# Mutating a minibinder against a YfiR family protein

The target was a YfiR family protein from Betaproteobacteria.

Target sequence: MVSFRSSLSRKACAIALLALYLAGAPATASAQPRASEPALKAAIIVNMLMFVDWPQYPGLISNQLRICYLDSSPVAEALNEANGKSIRNKTVQVQKKSIDTLRSCNAIYLSSADQPLLPEVLALVRDQPVLLVSDSPAYLQQGTMLNLDVAAGRIVFDFDLRAARQAKLQVSSKALRLARRIIE

Starting binder: DDEFEEAFEFFRGFRKLIPSEKNKRAFEDLLKNLRELKKSGASIEDIFAFGFKFWLNFADEEFEESRRQ

However plausible, the structures and binding effects described here were computed, not measured.

## Design 1: p.Asp60Asn

Here is what p.Asp60Asn did to this binder: it raised predicted affinity. In helix 3, aspartate had rested against target Arg154. Asparagine kept that contact, reached target Ile155 and hydrogen-bonded to its backbone. An amide can donate hydrogen bonds where a carboxylate cannot, which probably suited this strand. The design became the template, the best so far and the basis for further mutation.

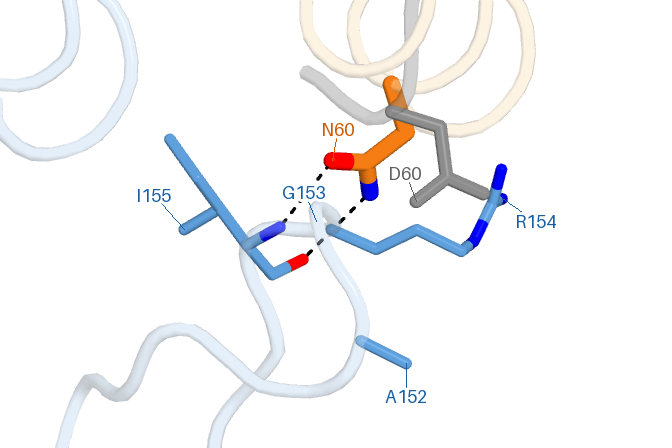
The p.Asp60Asn site, with the old side chain gray, the new one orange, and target residues including Arg154 and Ile155 blue. In every panel, a dashed line is a polar contact in that particular model; the description keeps to bonds found in a majority of the models.

## Design 2: p.Glu6Gln and p.Pro19Lys

With p.Glu6Gln and p.Pro19Lys, binding was expected to increase over the template. In helix 1, glutamine retained glutamate's contacts with target Ile87 and the Arg88 backbone, adding packing against Ser86 and hydrogen bonds to Asn89. In the binder's loop, proline had leaned on target Pro33, which lysine only grazed. The amide's bonds offered a plausible explanation, though neither mutation was tested alone. Both entered the template.

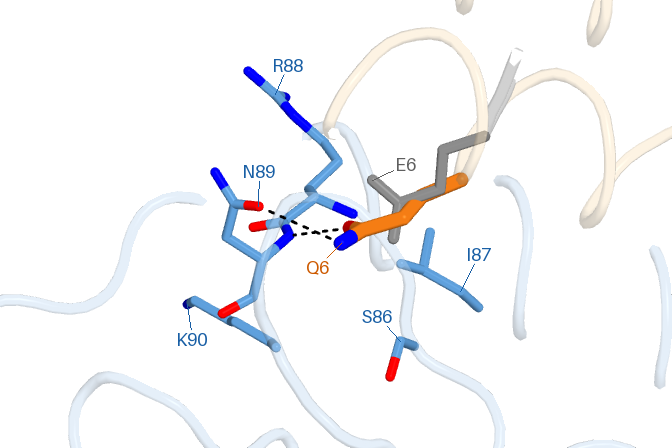
The p.Glu6Gln site with target Ser86, Ile87, Arg88 and Asn89.

## Design 3: p.Gln6Asn and p.Glu62Leu

The p.Gln6Asn and p.Glu62Leu variant was predicted to bind far less tightly than the template. The shorter asparagine still bonded to target Asn89 but lost the backbone bonds and the packing on Ser86 and Ile87. Leucine, in helix 3, settled against target Ala35 and Leu40, where glutamate had hardly made contact. The binder also shifted, so reduced reach was only one possible cause.

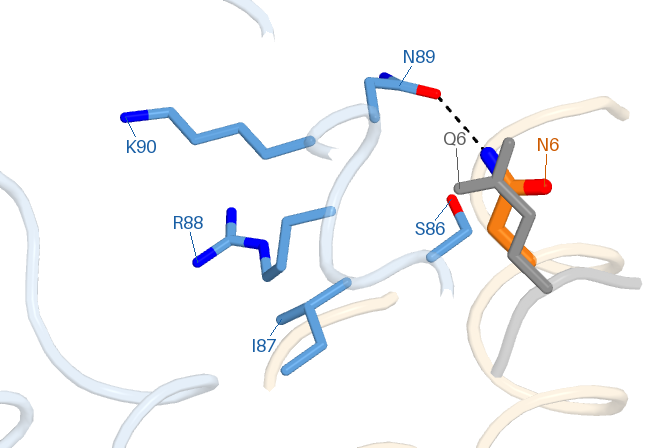
The p.Gln6Asn site with target Ser86, Ile87, Arg88 and Asn89.

## Design 4: p.Asp2Tyr and p.Phe48Gln

The pair p.Asp2Tyr and p.Phe48Gln amounted to a neutral change in modelled binding and was not kept. Near the binder's N-terminus, tyrosine brushed target Asn89, whereas aspartate had no lasting partner. In helix 3, glutamine preserved phenylalanine's contacts with target Met50 and Phe51 but lost Ile87 and Arg88, suggesting the ring was dispensable.

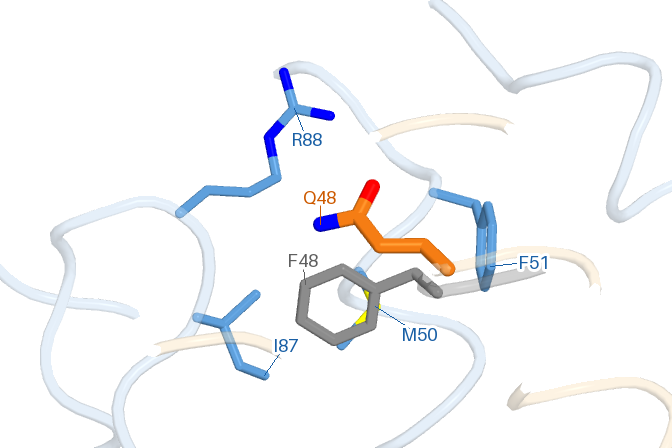
The p.Phe48Gln site with target Met50, Phe51, Ile87 and Arg88.

## Design 5: p.Lys16Arg

Judged against the template, p.Lys16Arg conferred no clear change in predicted binding. Either positive side chain formed a salt bridge from helix 1 to target Glu81. The template kept lysine.

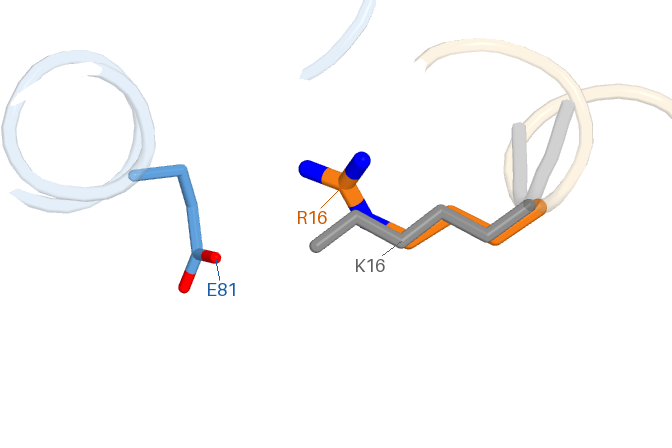
The p.Lys16Arg site with target Glu81.

## Design 6: p.Lys19Ile

Computed affinity after p.Lys19Ile stood about level with the template's. Isoleucine lay against target Pro33, Arg34 and Ala35, a loop that lysine had only skimmed. The closer fit apparently counted for little, and lysine stayed.

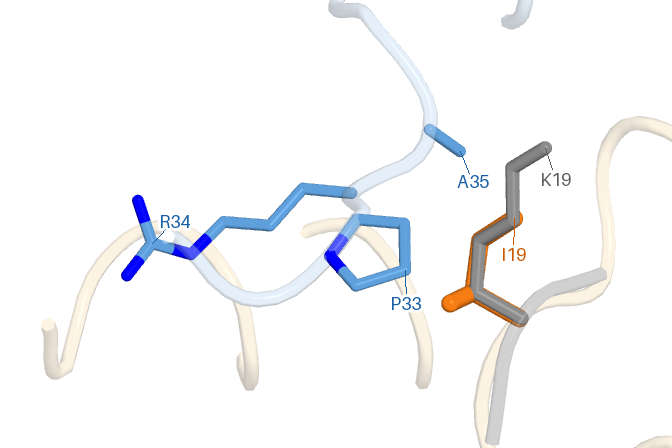
The p.Lys19Ile site with target Pro33, Arg34 and Ala35.

## Design 7: p.Lys19Asp and p.Phe52Leu

Together, p.Lys19Asp and p.Phe52Leu left predicted affinity essentially unchanged. Aspartate gave up lysine's faint loop contacts. In helix 3, leucine held on to target Asn47, Met48, Ala175 and Leu178 but lost phenylalanine's reach to Ile44, Phe51 and Phe157. The binder shifted and made new helix 1 contacts, perhaps compensating. Neither mutation was retained.

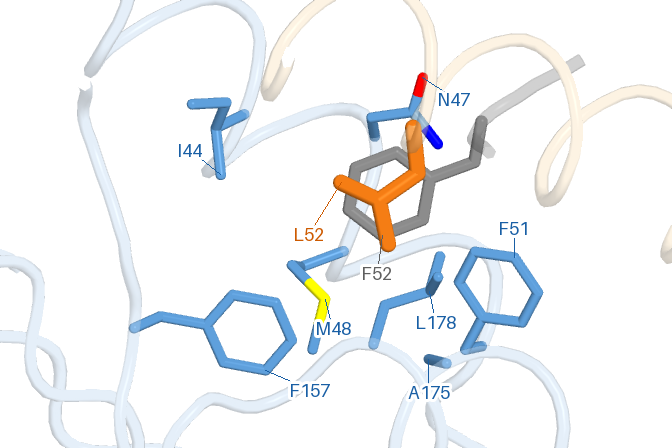
The p.Phe52Leu site with target Ile44, Asn47, Met48, Phe51, Phe157, Ala175 and Leu178.

## Design 8: p.Glu62Ala and p.Glu64Gln

Once p.Glu62Ala and p.Glu64Gln were introduced into helix 3, binding was expected to fall below the template's. Position 62 scarcely met target Ala35 before or after. Gln64 still lay against target Arg154 but, being neutral, lost glutamate's salt bridge. That was the likelier cause, although the pairing left it unproven.

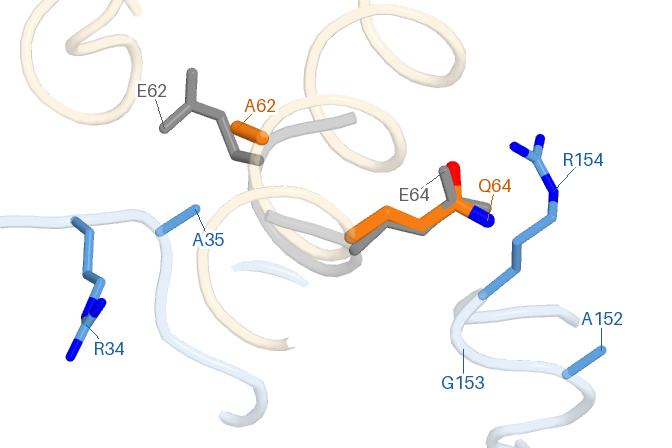
The p.Glu64Gln and p.Glu62Ala sites with target Arg154 and Ala35.

## Design 9: p.Asp2Ser and p.Ser66Phe

The p.Asp2Ser and p.Ser66Phe variant was predicted to bind about as well as the template, which remained in place. Ser2 made a glancing new contact with target Asn89. Near the end of helix 3, phenylalanine traded serine's contact with target Arg34 for Pro33, seemingly an even exchange.

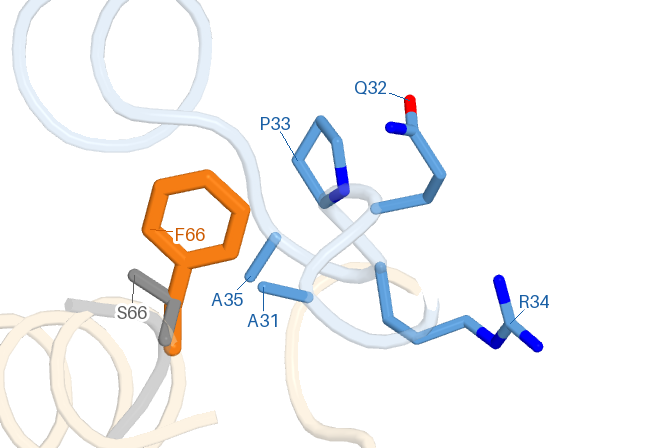
The p.Ser66Phe site with target Pro33 and Arg34.

## Design 10: p.Phe52Ile

In the predictions, p.Phe52Ile was a neutral mutation for binding. Isoleucine touched only target Asn47, Phe51 and Leu178 within the largely hydrophobic patch that phenylalanine had covered. As with leucine, a smaller nonpolar side chain seemed sufficient, but phenylalanine stayed.

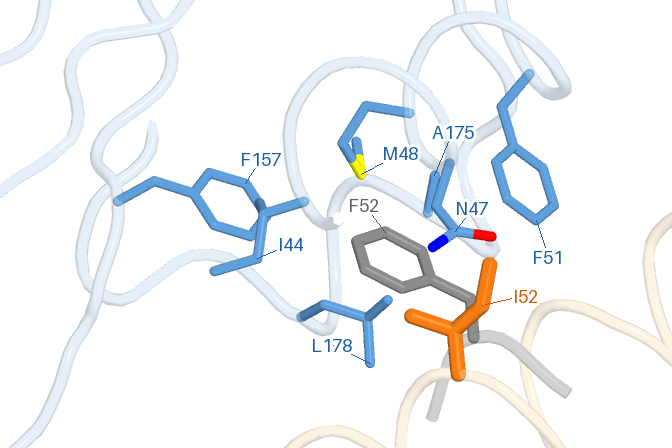
The p.Phe52Ile site with target residues including Asn47, Phe51 and Leu178.

## Design 11: p.Glu45Gln and p.Lys53Arg

Relative to the template, p.Glu45Gln and p.Lys53Arg brought no real change in computed binding and were set aside. Both lay in helix 3. Glutamine lost glutamate's hydrogen bond to target Ser172 and loosened its contact with Lys174, while arginine rested on target Leu178 as lysine had. The bond did not appear essential.

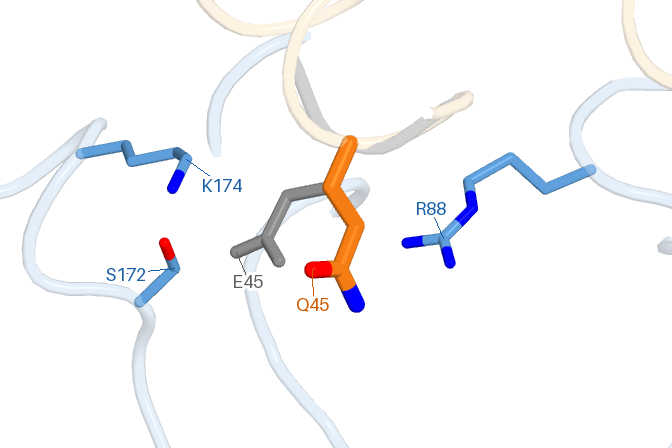
The p.Glu45Gln site with target Arg88, Ser172 and Lys174.

## Design 12: p.Phe48Tyr

Predicted affinity after p.Phe48Tyr roughly matched the template's. Tyrosine kept target Met50, Phe51 and Arg88 but lost Ile87. Like glutamine earlier, it suggested that this position tolerated polarity. The template was unchanged.

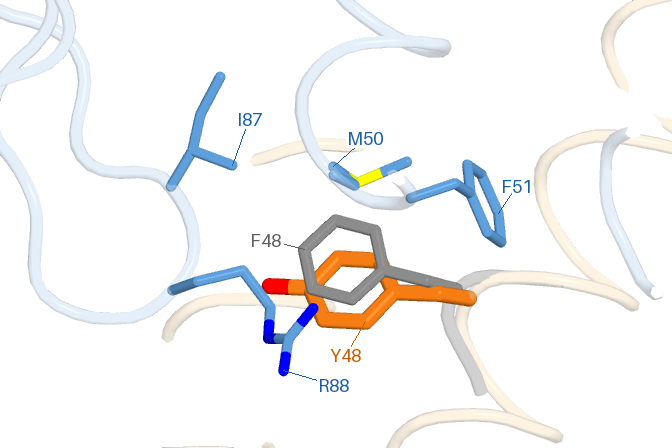
The p.Phe48Tyr site with target Met50, Phe51, Ile87 and Arg88.

## Design 13: p.Phe10Asp and p.Glu21Arg

The combination of p.Phe10Asp and p.Glu21Arg sharply lowered predicted affinity. In helix 1, aspartate kept target Ile87 and bonded to the Arg88 backbone, but abandoned phenylalanine's packing on Val46, Asn47 and Met50. In helix 2, arginine replaced a noncontacting glutamate and brought positive charge near target Arg34. Lost hydrophobic packing, repulsion or both could have been responsible.

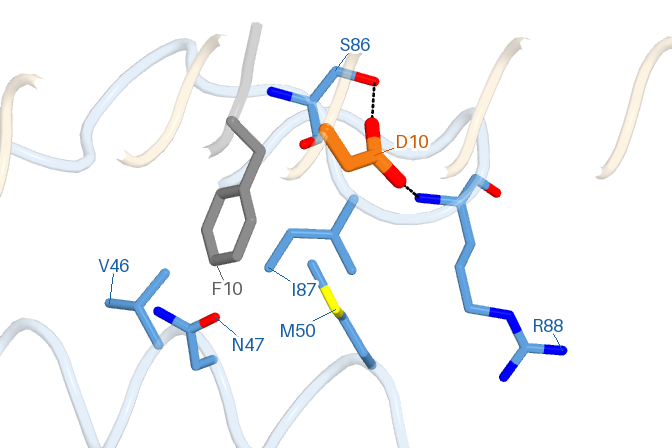
The p.Phe10Asp site with target Val46, Asn47, Met50, Ile87 and Arg88.

## Design 14: p.Asn60Arg and p.Glu65Tyr

With p.Asn60Arg and p.Glu65Tyr, binding was expected to decrease from the template's level. Arginine lost asparagine's bond to the target Ile155 backbone and sat beside the like-charged Arg154, whose salt bridge with binder Glu64 disappeared. These losses probably outweighed the new packing and hydrogen bond between Tyr65, in helix 3, and target Gln32.

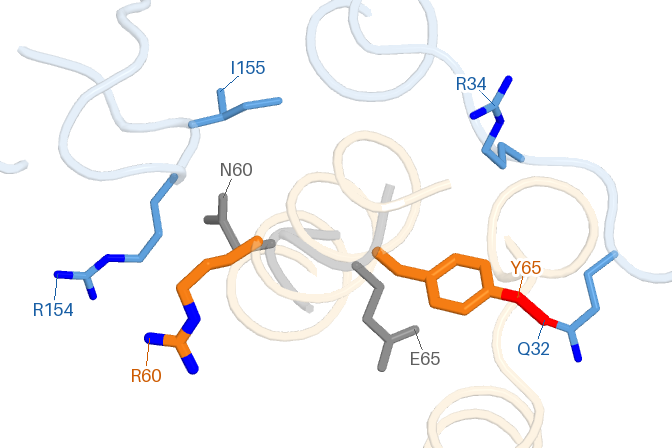
The p.Asn60Arg and p.Glu65Tyr sites with target Gln32, Arg34, Arg154 and Ile155.

## Design 15: p.Lys16Gly

The p.Lys16Gly variant was modelled as binding less tightly than the template. Glycine removed the salt bridge to target Glu81 and may also have destabilized helix 1. Either explanation fitted the earlier tolerance of arginine.

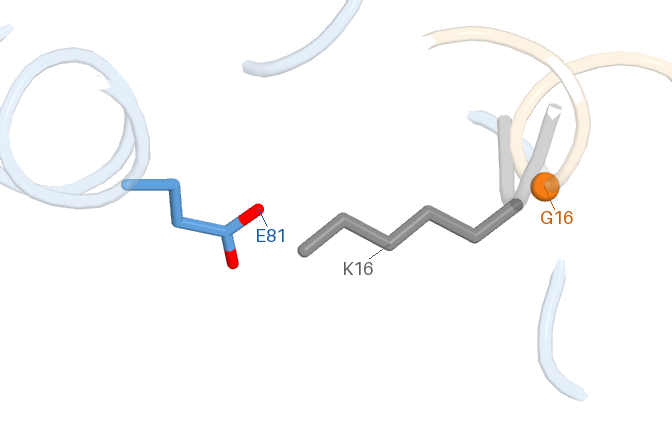
The p.Lys16Gly site with target Glu81.

## Design 16: p.Glu3Lys and p.Phe10Leu

The helix 1 pair p.Glu3Lys and p.Phe10Leu proved an upgrade to predicted binding and became the template. Lysine exchanged glutamate's salt bridge with target Arg88 for contact with Asn89. Leucine, unlike aspartate, preserved packing on target Val46 and Met50; it also kept Ile87 and swapped Asn47 for Lys85. Binder Phe48 lost much of its packing, however, so the contacts did not clearly explain the gain or single out either mutation.

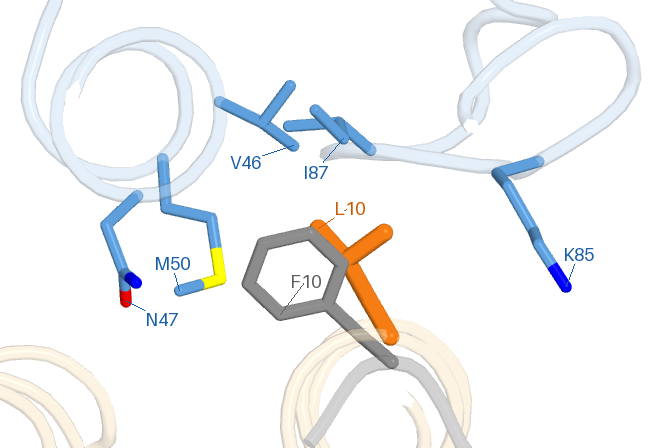
The p.Phe10Leu site with target Val46, Asn47, Met50, Lys85 and Ile87.

## Design 17: p.Asn60Phe

Compared with the new template, p.Asn60Phe greatly diminished predicted binding. Phenylalanine touched target Arg154 but lost Ile155, and its ring could not replace the backbone hydrogen bond. Aspartate and arginine had also lacked that bond, which supported its importance.

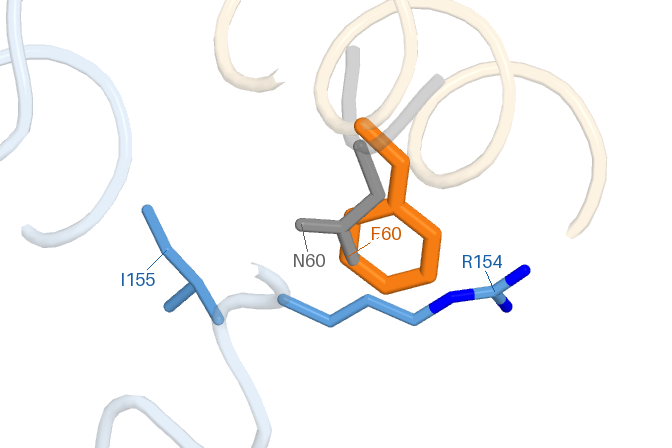
The p.Asn60Phe site with target Arg154 and Ile155.

## The final binder

Design 16 was the best overall, carrying p.Glu3Lys, p.Glu6Gln, p.Phe10Leu, p.Pro19Lys and p.Asp60Asn. It was predicted to bind far better than the starting binder, with a confidently modelled interface.

Final sequence: DDKFEQAFELFRGFRKLIKSEKNKRAFEDLLKNLRELKKSGASIEDIFAFGFKFWLNFANEEFEESRRQ

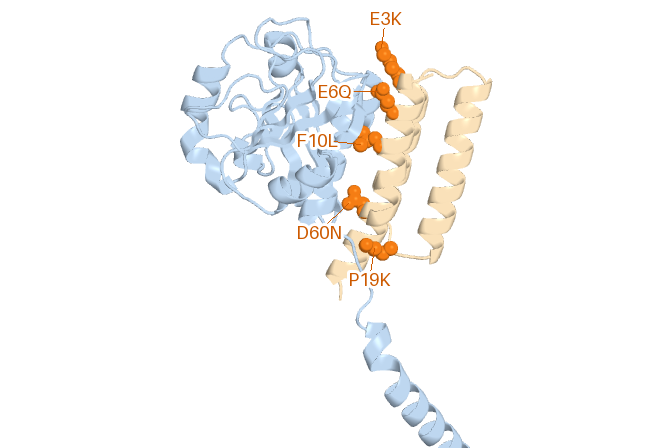
The final complex, with the target pale blue, the binder pale orange and the side chains that differ from the start as orange spheres.

## What the predictions favored

The predictions favored a hydrophobic center flanked by well-placed polar groups. Binder Leu10 covered target Val46, Met50 and Ile87, while binder Phe52 met Ile44, Met48 and Leu178, though smaller nonpolar residues also served at 52. Binder Phe14, Leu17, Trp55, Leu56 and Phe63 completed the packing but were never varied.

The clearest preference was for Asn60, bonded to the target Ile155 backbone, followed by lysine or arginine at 16, facing target Glu81. Paired mutations more tentatively favored Gln6 beside target Arg88 and Asn89, and Glu64 opposite target Arg154. Binder positions 2, 19 and 48 appeared permissive.

The predictions argued against phenylalanine at 60 and glycine at 16. Less certainly, they disfavored a shorter amide at 6, aspartate at 10, and arginine at 21 or 60, close to the target's own arginines.